# Nanobody substitutions against a Verrucomicrobiota nucleotidyltransferase family protein

The nanobody covered a mostly helical surface on its target, a nucleotidyltransferase family protein from Verrucomicrobiota. Nonpolar and aromatic side chains lay there alongside charged ones and stretches of accessible backbone. All structures and binding effects described here were computed, and none was measured.

Target sequence: MHIRGKPDRRGTRNYRNPSSGLRRGLPSLLIGANAVIMLGHIRNTIDLDLLVPEYARSEWLDLLRDLGYRFFDGAAAFAQFEPLDKTGSPVDLMFVEQSTWEKLKKGAKEMDLGGERVLLPRPEYLVALKLHAAASPTRSKPEVDWEDIRQIVRIAALDPAEESFRALILRYGGEDALAKIQSFSREK

Starting nanobody: ELQLVESGGGLVQAGGSLTVSCAASGRTISTYIMGWSRQAPGKERELVAGISGGGNTDYADTVKGRFTISRDNAKNTLYLQMNSLKPEDTAMYYCAADQFVISPDDFDYWGQGTQVTVSG

Modelled complex:
Amino acid sequence: MHIRGKPDRRGTRNYRNPSSGLRRGLPSLLIGANAVIMLGHIRNTIDLDLLVPEYARSEWLDLLRDLGYRFFDGAAAFAQFEPLDKTGSPVDLMFVEQSTWEKLKKGAKEMDLGGERVLLPRPEYLVALKLHAAASPTRSKPEVDWEDIRQIVRIAALDPAEESFRALILRYGGEDALAKIQSFSREK
Amino acid sequence: ELQLVESGGGLVQAGGSLTVSCAASGRTISTYIMGWSRQAPGKERELVAGISGGGNTDYADTVKGRFTISRDNAKNTLYLQMNSLKPEDTAMYYCAADQFVISPDDFDYWGQGTQVTVSG
Repeated sequence: MHIRGKPDRRGTRNYRNPSSGLRRGLPSLLIGANAVIMLGHIRNTIDLDLLVPEYARSEWLDLLRDLGYRFFDGAAAFAQFEPLDKTGSPVDLMFVEQSTWEKLKKGAKEMDLGGERVLLPRPEYLVALKLHAAASPTRSKPEVDWEDIRQIVRIAALDPAEESFRALILRYGGEDALAKIQSFSREK
Repeated sequence: ELQLVESGGGLVQAGGSLTVSCAASGRTISTYIMGWSRQAPGKERELVAGISGGGNTDYADTVKGRFTISRDNAKNTLYLQMNSLKPEDTAMYYCAADQFVISPDDFDYWGQGTQVTVSG
């Protein structure tokens, strides 16, 4: 009688994987398109977007260098990396202060991304981050952010009438964003 | 370290107008959520206006239509234009900032405040 379990033949760990920070004890939250995909929305992305505390900046830069990434653009609040051998995906780091990090990681869920453990922020916080990005005057394709917001709200069954989520929407997107998110329930 | 310094408070007659300013230093505020809170003696602090990094604004019902929050990222400065002032608007006005705000009490950075007194 055989005891059947899931074979892990495709689960070979890729030690060049930039999402390996949690396994290595480095703090990060998965955000951006990959966070939406992990919630269950199917779409393509090539970029890895991580939110990390500023105090871990040097450790993250060292990790990405050791994984074969090159810094290519940045400022105080972000750093962008490209893979040297082009087999990996570009990585974007968003740096936040320690208090912001603690707020965003509260209630974060551990999930599996390509064989690595990652932390996903609460879906409400992902919506807030997306609303912030979509409102930027330099955002080239805010309609992609809005489709991601739609899918986060649908998949996580978020209620825009619930007071704390409503307040987040108003804060980051204003009345127009609230009306738009509220209209999603009529679209089935 | 982000530091916030308010100015522009003073005594004004009911029905008058006043602009208060908040100069930020130590960090650029372009991506921060900014706000104005006020506290009258014996009252709880009240967030009266907020503005996101992308320019979205929100106001307490008690000031909506009378107050306007704005920011000038090039000058690293936040403003509150207060029109049609009432004696009830008398308070210490505080500038506040944070990268991510869950609730009105959630700001990490506060100025020392500027007094606005509306005589009636």

Numbering runs sequentially along each chain and does not follow an antibody scheme. At the start, the binder's CDR3 made most of the contacts: Q99 lay against target V96, E97 and T100, while F100 met target L104, Y125, A128 and Y172. CDR1 reached target E54, E97 and Y172, and CDR2 sat by target Y172 and G173.

## S103G/D108E

Predicted affinity was essentially unchanged by the CDR3 pair S103G/D108E. Binder residue 103 only grazed target R171 as either serine or glycine. The longer E108 lost the hydrogen bond that D108 had made to target S99, suggesting that this bond mattered little here. The starting design remained the running best.

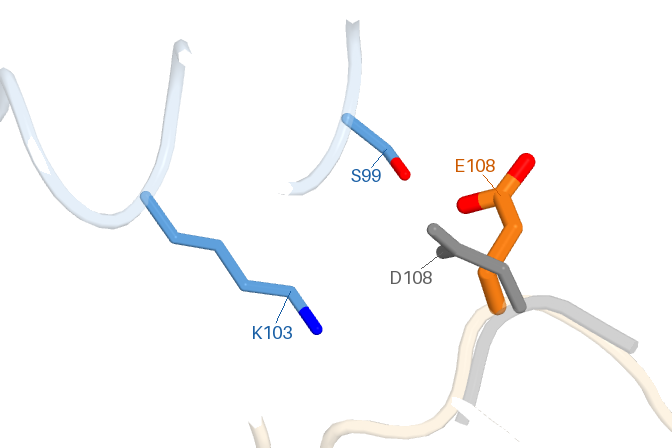
Binder D108E beside target S99 and K103, with the old side chain in gray, the new one in orange and target residues in blue. Only one of the repeated predictions is pictured each time, with dashes for its possible hydrogen bonds; some don't hold up in repeat predictions, and the text doesn't count them.

## V101P/I102L

With V101P/I102L, also in CDR3, predicted affinity rose. P101 kept valine's packing and backbone hydrogen bond with target R171 but lost the bond to target Y172. L102 still rested against target K103 and Y125, without isoleucine's backbone bond to R171, and binder Y32 gained packing against target E97.

Since hydrogen bonds were lost, the benefit may have come from proline restricting the loop or from leucine's shape fitting better. Both substitutions were carried forward.

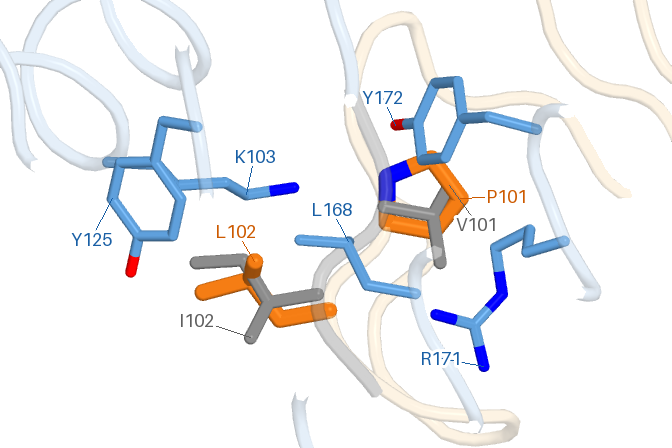
Binder V101P and I102L with target K103, Y125, L168, R171 and Y172.

## T31S/L102I/S103D

The mutant T31S/L102I/S103D scored about level with the running best. In CDR1, S31 gave up a marginal contact with target A77. I102 met target K103 and Y125 as leucine had, and D103, like serine, only brushed target R171. Binder D106 lost a salt bridge to target K103. These changes were probably small or offsetting, and none was kept.

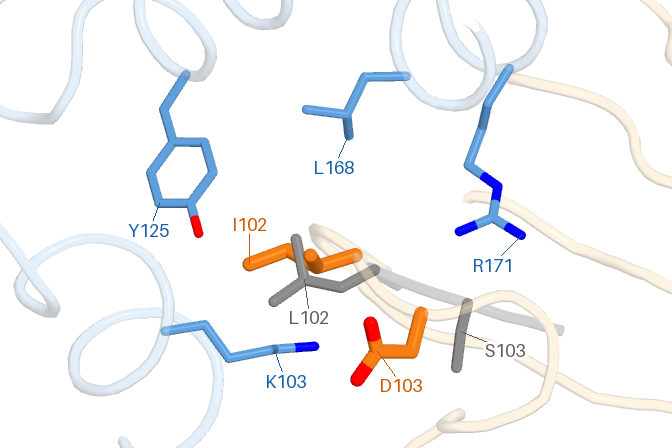
Binder L102I and S103D near target K103, Y125, L168 and R171.

## Q99Y/P101S

Q99Y/P101S made predicted affinity fall sharply. Binder Q99 had packed against target E97 and T100, hydrogen bonding to T100 and to the E97 backbone, while P101 had lain against target R171. The mutant could not be placed reliably, so its contacts were unknown. Tyrosine may have been unable to reproduce the amide's bonds, and serine may have loosened the loop. Both were discarded.

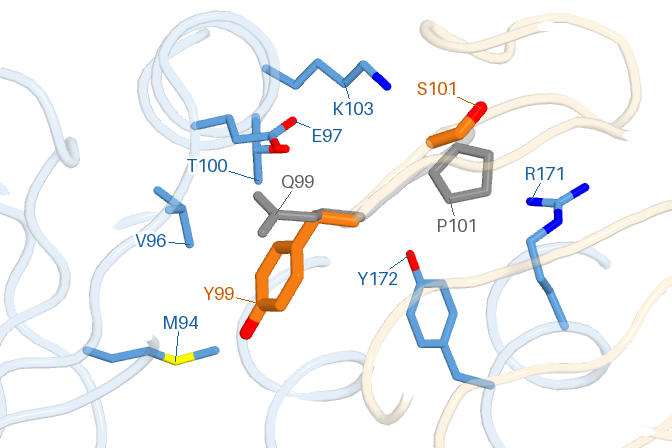
Binder Q99Y and P101S, laid onto the earlier design's pose, with target V96, E97, T100, R171 and Y172.

## P101W/L102M/D108K

The predicted effect of P101W/L102M/D108K was strongly negative, and the running best stood. Previously, binder P101 had contacted target R171, L102 had contacted target K103 and Y125, and D108 had bonded to target S99. Lysine might have relieved the repulsion between D108 and nearby target E97, but no dependable pose emerged to show this. Crowding by tryptophan was one possible cause among the three changes.

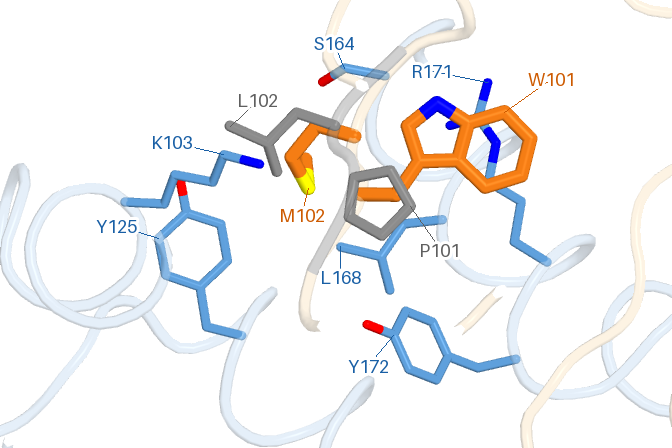
Binder P101W and L102M with target K103, Y125, L168, R171 and Y172.

## S52N/N56I/S103D

S52N/N56I/S103D scored above the running best. In CDR2, the longer N52 hydrogen bonded to the backbone of target R171, which serine had hardly reached. I56 gave up a bond to the target Y172 backbone but stayed against target G173, where the lack of a side chain plausibly let a nonpolar group sit close.

In CDR3, D103 gained a backbone hydrogen bond to target R171, P101 regained its bond to target Y172, and F100 exchanged target Y125 for L129. Better engagement around target R171 seemed a likely explanation, though no substitution was isolated. All three were carried forward.

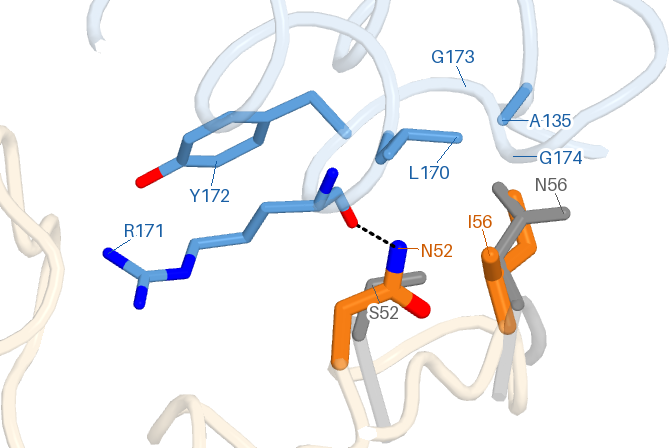
Binder S52N and N56I beside target L170, R171, Y172, G173 and G174.

## I56D/D106Q/D108Y

Predicted affinity fell steeply with I56D/D106Q/D108Y. Binder residue 56 shifted from target G173 to G174, and Y108 replaced the hydrogen bond to target S99 with packing. Neutral Q106 lost aspartate's packing and salt bridge with target K103.

That bridge had disappeared earlier without a net penalty, so its loss was perhaps not the whole story. Stripping water from a charged D56 could also have been costly. The mutant was dropped.

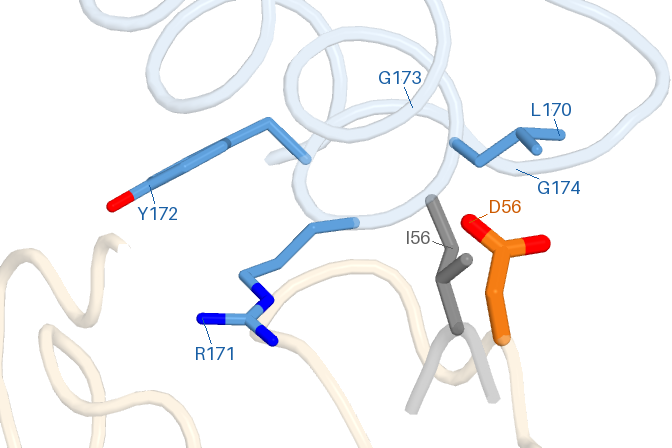
Binder I56D alongside target L170 through G174.

## Q99G/D103S

The pair Q99G/D103S scored far below the running best and was not kept. Its position on the target was uncertain. Glycine removed the side chain that had packed and hydrogen bonded along target V96, E97 and T100, and binder D103 had made a backbone bond to target R171. Because earlier designs had accommodated S103, losing Q99 was the likelier cause.

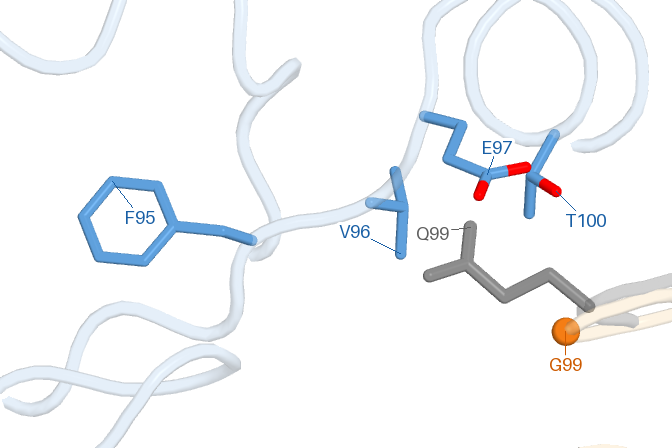
Binder Q99G with target F95, V96, E97 and T100.

## F100Y/L102Q

For F100Y/L102Q, the predicted effect was large and negative. Binder F100 had nestled among target L104, A128, L129 and Y172, with L102 against target K103, L104 and Y125. No trustworthy pose was found for the mutant. Both substitutions added polar groups to side chains used for packing, and these groups may have lacked hydrogen bonding partners. Neither was retained.

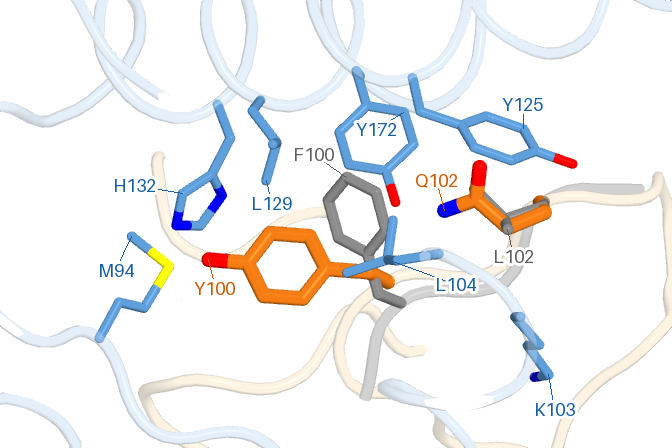
Binder F100Y and L102Q with target K103, L104, Y125, L129, H132 and Y172.

## I33V/D58F

I33V/D58F had a positive predicted effect. In CDR1, the smaller V33 kept contact with target Y172 but let go of target R171. In CDR2, F58 packed against that arginine, whereas aspartate had only skimmed target L170 and R171. Binder F100 also gained contact with target H132.

Aromatic rings often pack well against arginine, and valine may have left room for this, although the two contributions could not be separated. The pair joined the running best.

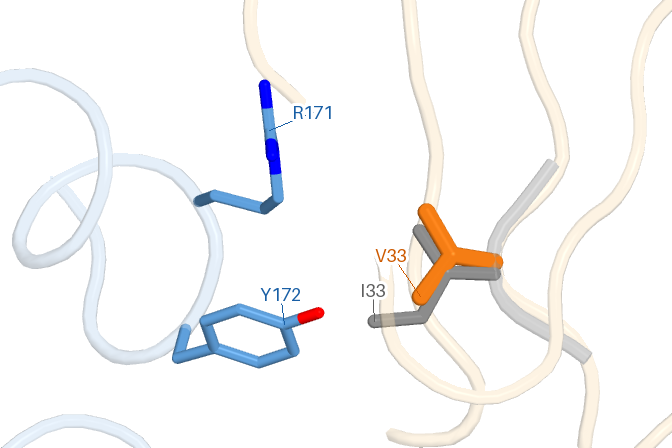
Binder I33V next to target R171 and Y172.

## N52D/L102W

A large fall in predicted affinity followed N52D/L102W, which was set aside. Binder N52 had bonded to the target R171 backbone, and L102 had fitted among target K103, L104, Y125 and L168. Without a reliable model of the new contacts, two explanations remained plausible: aspartate lacked asparagine's hydrogen bond donor, and tryptophan may have been too large for leucine's space.

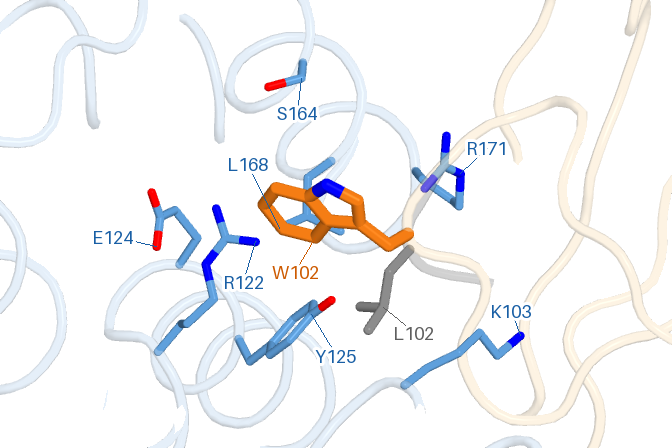
Binder L102W with target K103, E124, Y125, L168 and R171.

## I56N/L102I/D108Q

The mutant I56N/L102I/D108Q scored far below the running best. N56 stayed on target G173, and both it and binder N52 gained bonds to the target Y172 backbone, while binder P101 lost its bond to that residue. I102 lost packing with target L104 and L168 but added a backbone bond to target R171. Q108 preserved the bond to target S99.

Reduced nonpolar packing may have contributed, but L102I had appeared in a neutral mutant before, and the contacts did not explain so large a drop. Nothing was carried forward.

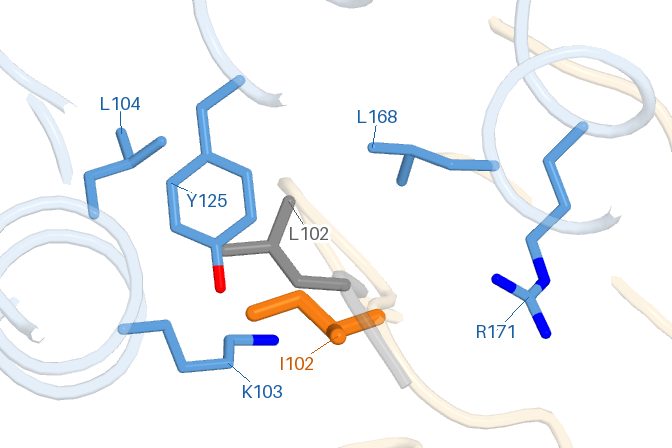
Binder L102I among target K103, L104, Y125, L168 and R171.

## I56R/D98W/L102W

With I56R/D98W/L102W, predicted affinity fell a long way, leaving the running best unchanged. The mutant had no well-defined placement. D98W removed the charge behind a salt bridge to target K103, I56R put a long cation where isoleucine had met target G173, and L102W enlarged the residue beside target Y125 and L168. Any of these could have disrupted the fit.

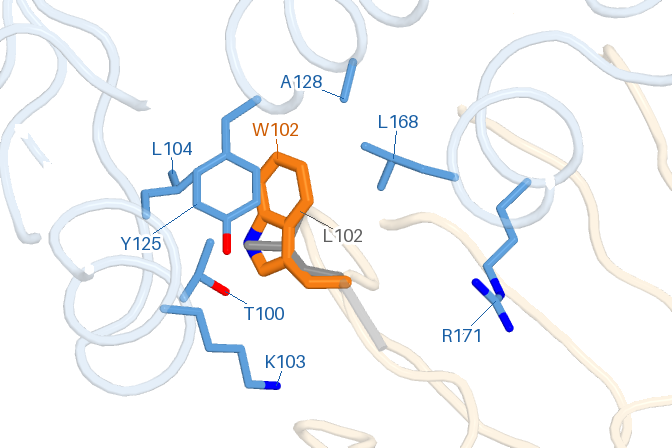
Binder L102W with target T100, K103, L104, Y125, A128 and L168.

## R27K/F100M

The predicted effect of R27K/F100M was roughly neutral. In CDR1, lysine maintained arginine's salt bridge to target E97. M100 kept phenylalanine's contacts with target L104, A128, L129 and Y172, lost H132, and gained a backbone bond to target K103. A flexible nonpolar side chain apparently could stand in for the ring, but the running best was retained.

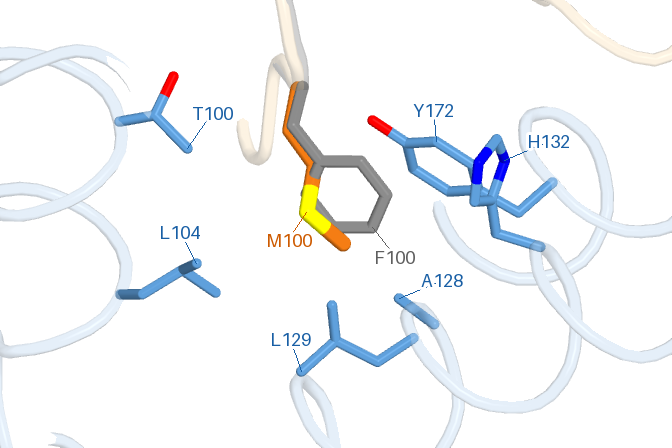
Binder F100M with target L104, A128, L129, H132 and Y172.

## V33F/L102F

V33F/L102F had a strongly negative predicted effect and was not adopted. F33 contacted target R171 instead of Y172, and binder F58 lost its packing on that arginine. F102 kept leucine's partners and added a backbone bond to target R171, but neighboring binder F100 left target L104 and A128 and picked up T100. The added rings seemed to displace existing packing, which a new salt bridge from binder D108 to target K103 did not offset.

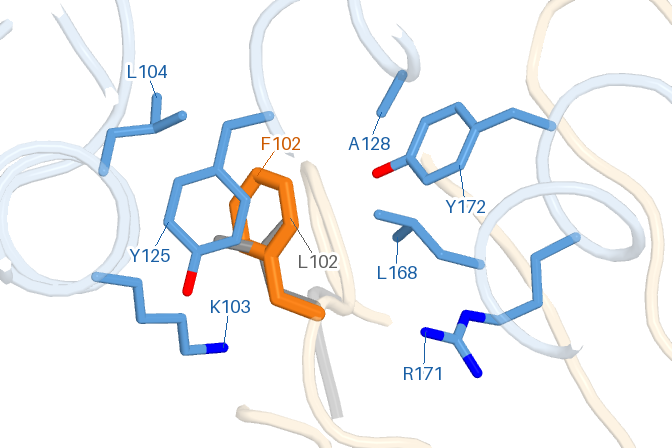
Binder L102F among target K103, L104, Y125, A128, L168 and R171.

## The final design and what the predictions favored

The overall best design carried I33V/S52N/N56I/D58F/V101P/I102L/S103D. Its predicted affinity was far above that of the start, and its interface was modelled with confidence.

Final nanobody: ELQLVESGGGLVQAGGSLTVSCAASGRTISTYVMGWSRQAPGKERELVAGINGGGITFYADTVKGRFTISRDNAKNTLYLQMNSLKPEDTAMYYCAADQFPLDPDDFDYWGQGTQVTVSG

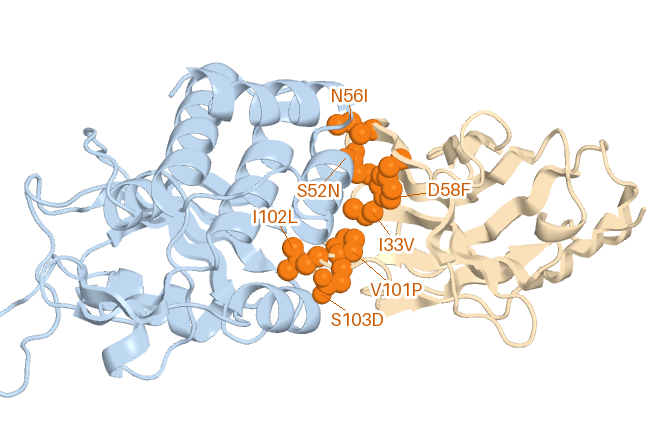
The whole final complex, with the target in pale blue, the binder in pale orange and side chains that differ from the start as orange spheres.

The predictions favored an interface centered on CDR3. Binder position 99 suited glutamine, whose amide bonded to target T100 and the E97 backbone. Position 100 suited nonpolar phenylalanine or methionine against target L104, A128, L129 and Y172. Proline at 101 and leucine at 102 completed this core against target R171, K103, Y125 and L168.

Around target R171 to G173, the favored binder combination was a small V33, a hydrogen bonding N52, a nonpolar I56 and an aromatic F58. Complementary charges surrounded these contacts: binder D98 and D106 paired with target K103, binder R27 (or lysine) with target E97, and framework K64 with target E175.

The predictions disfavored mutants that replaced binder Q99, added polarity at 100 and 102, put a charge at 56, or introduced large rings at 33, 101 or 102. Each of those changes came with others, so they are best treated as warnings about combinations. Overall, the predictions favored snug nonpolar packing with well-placed backbone bonds, and extra bulk or additional hydrogen bonds did not reliably help.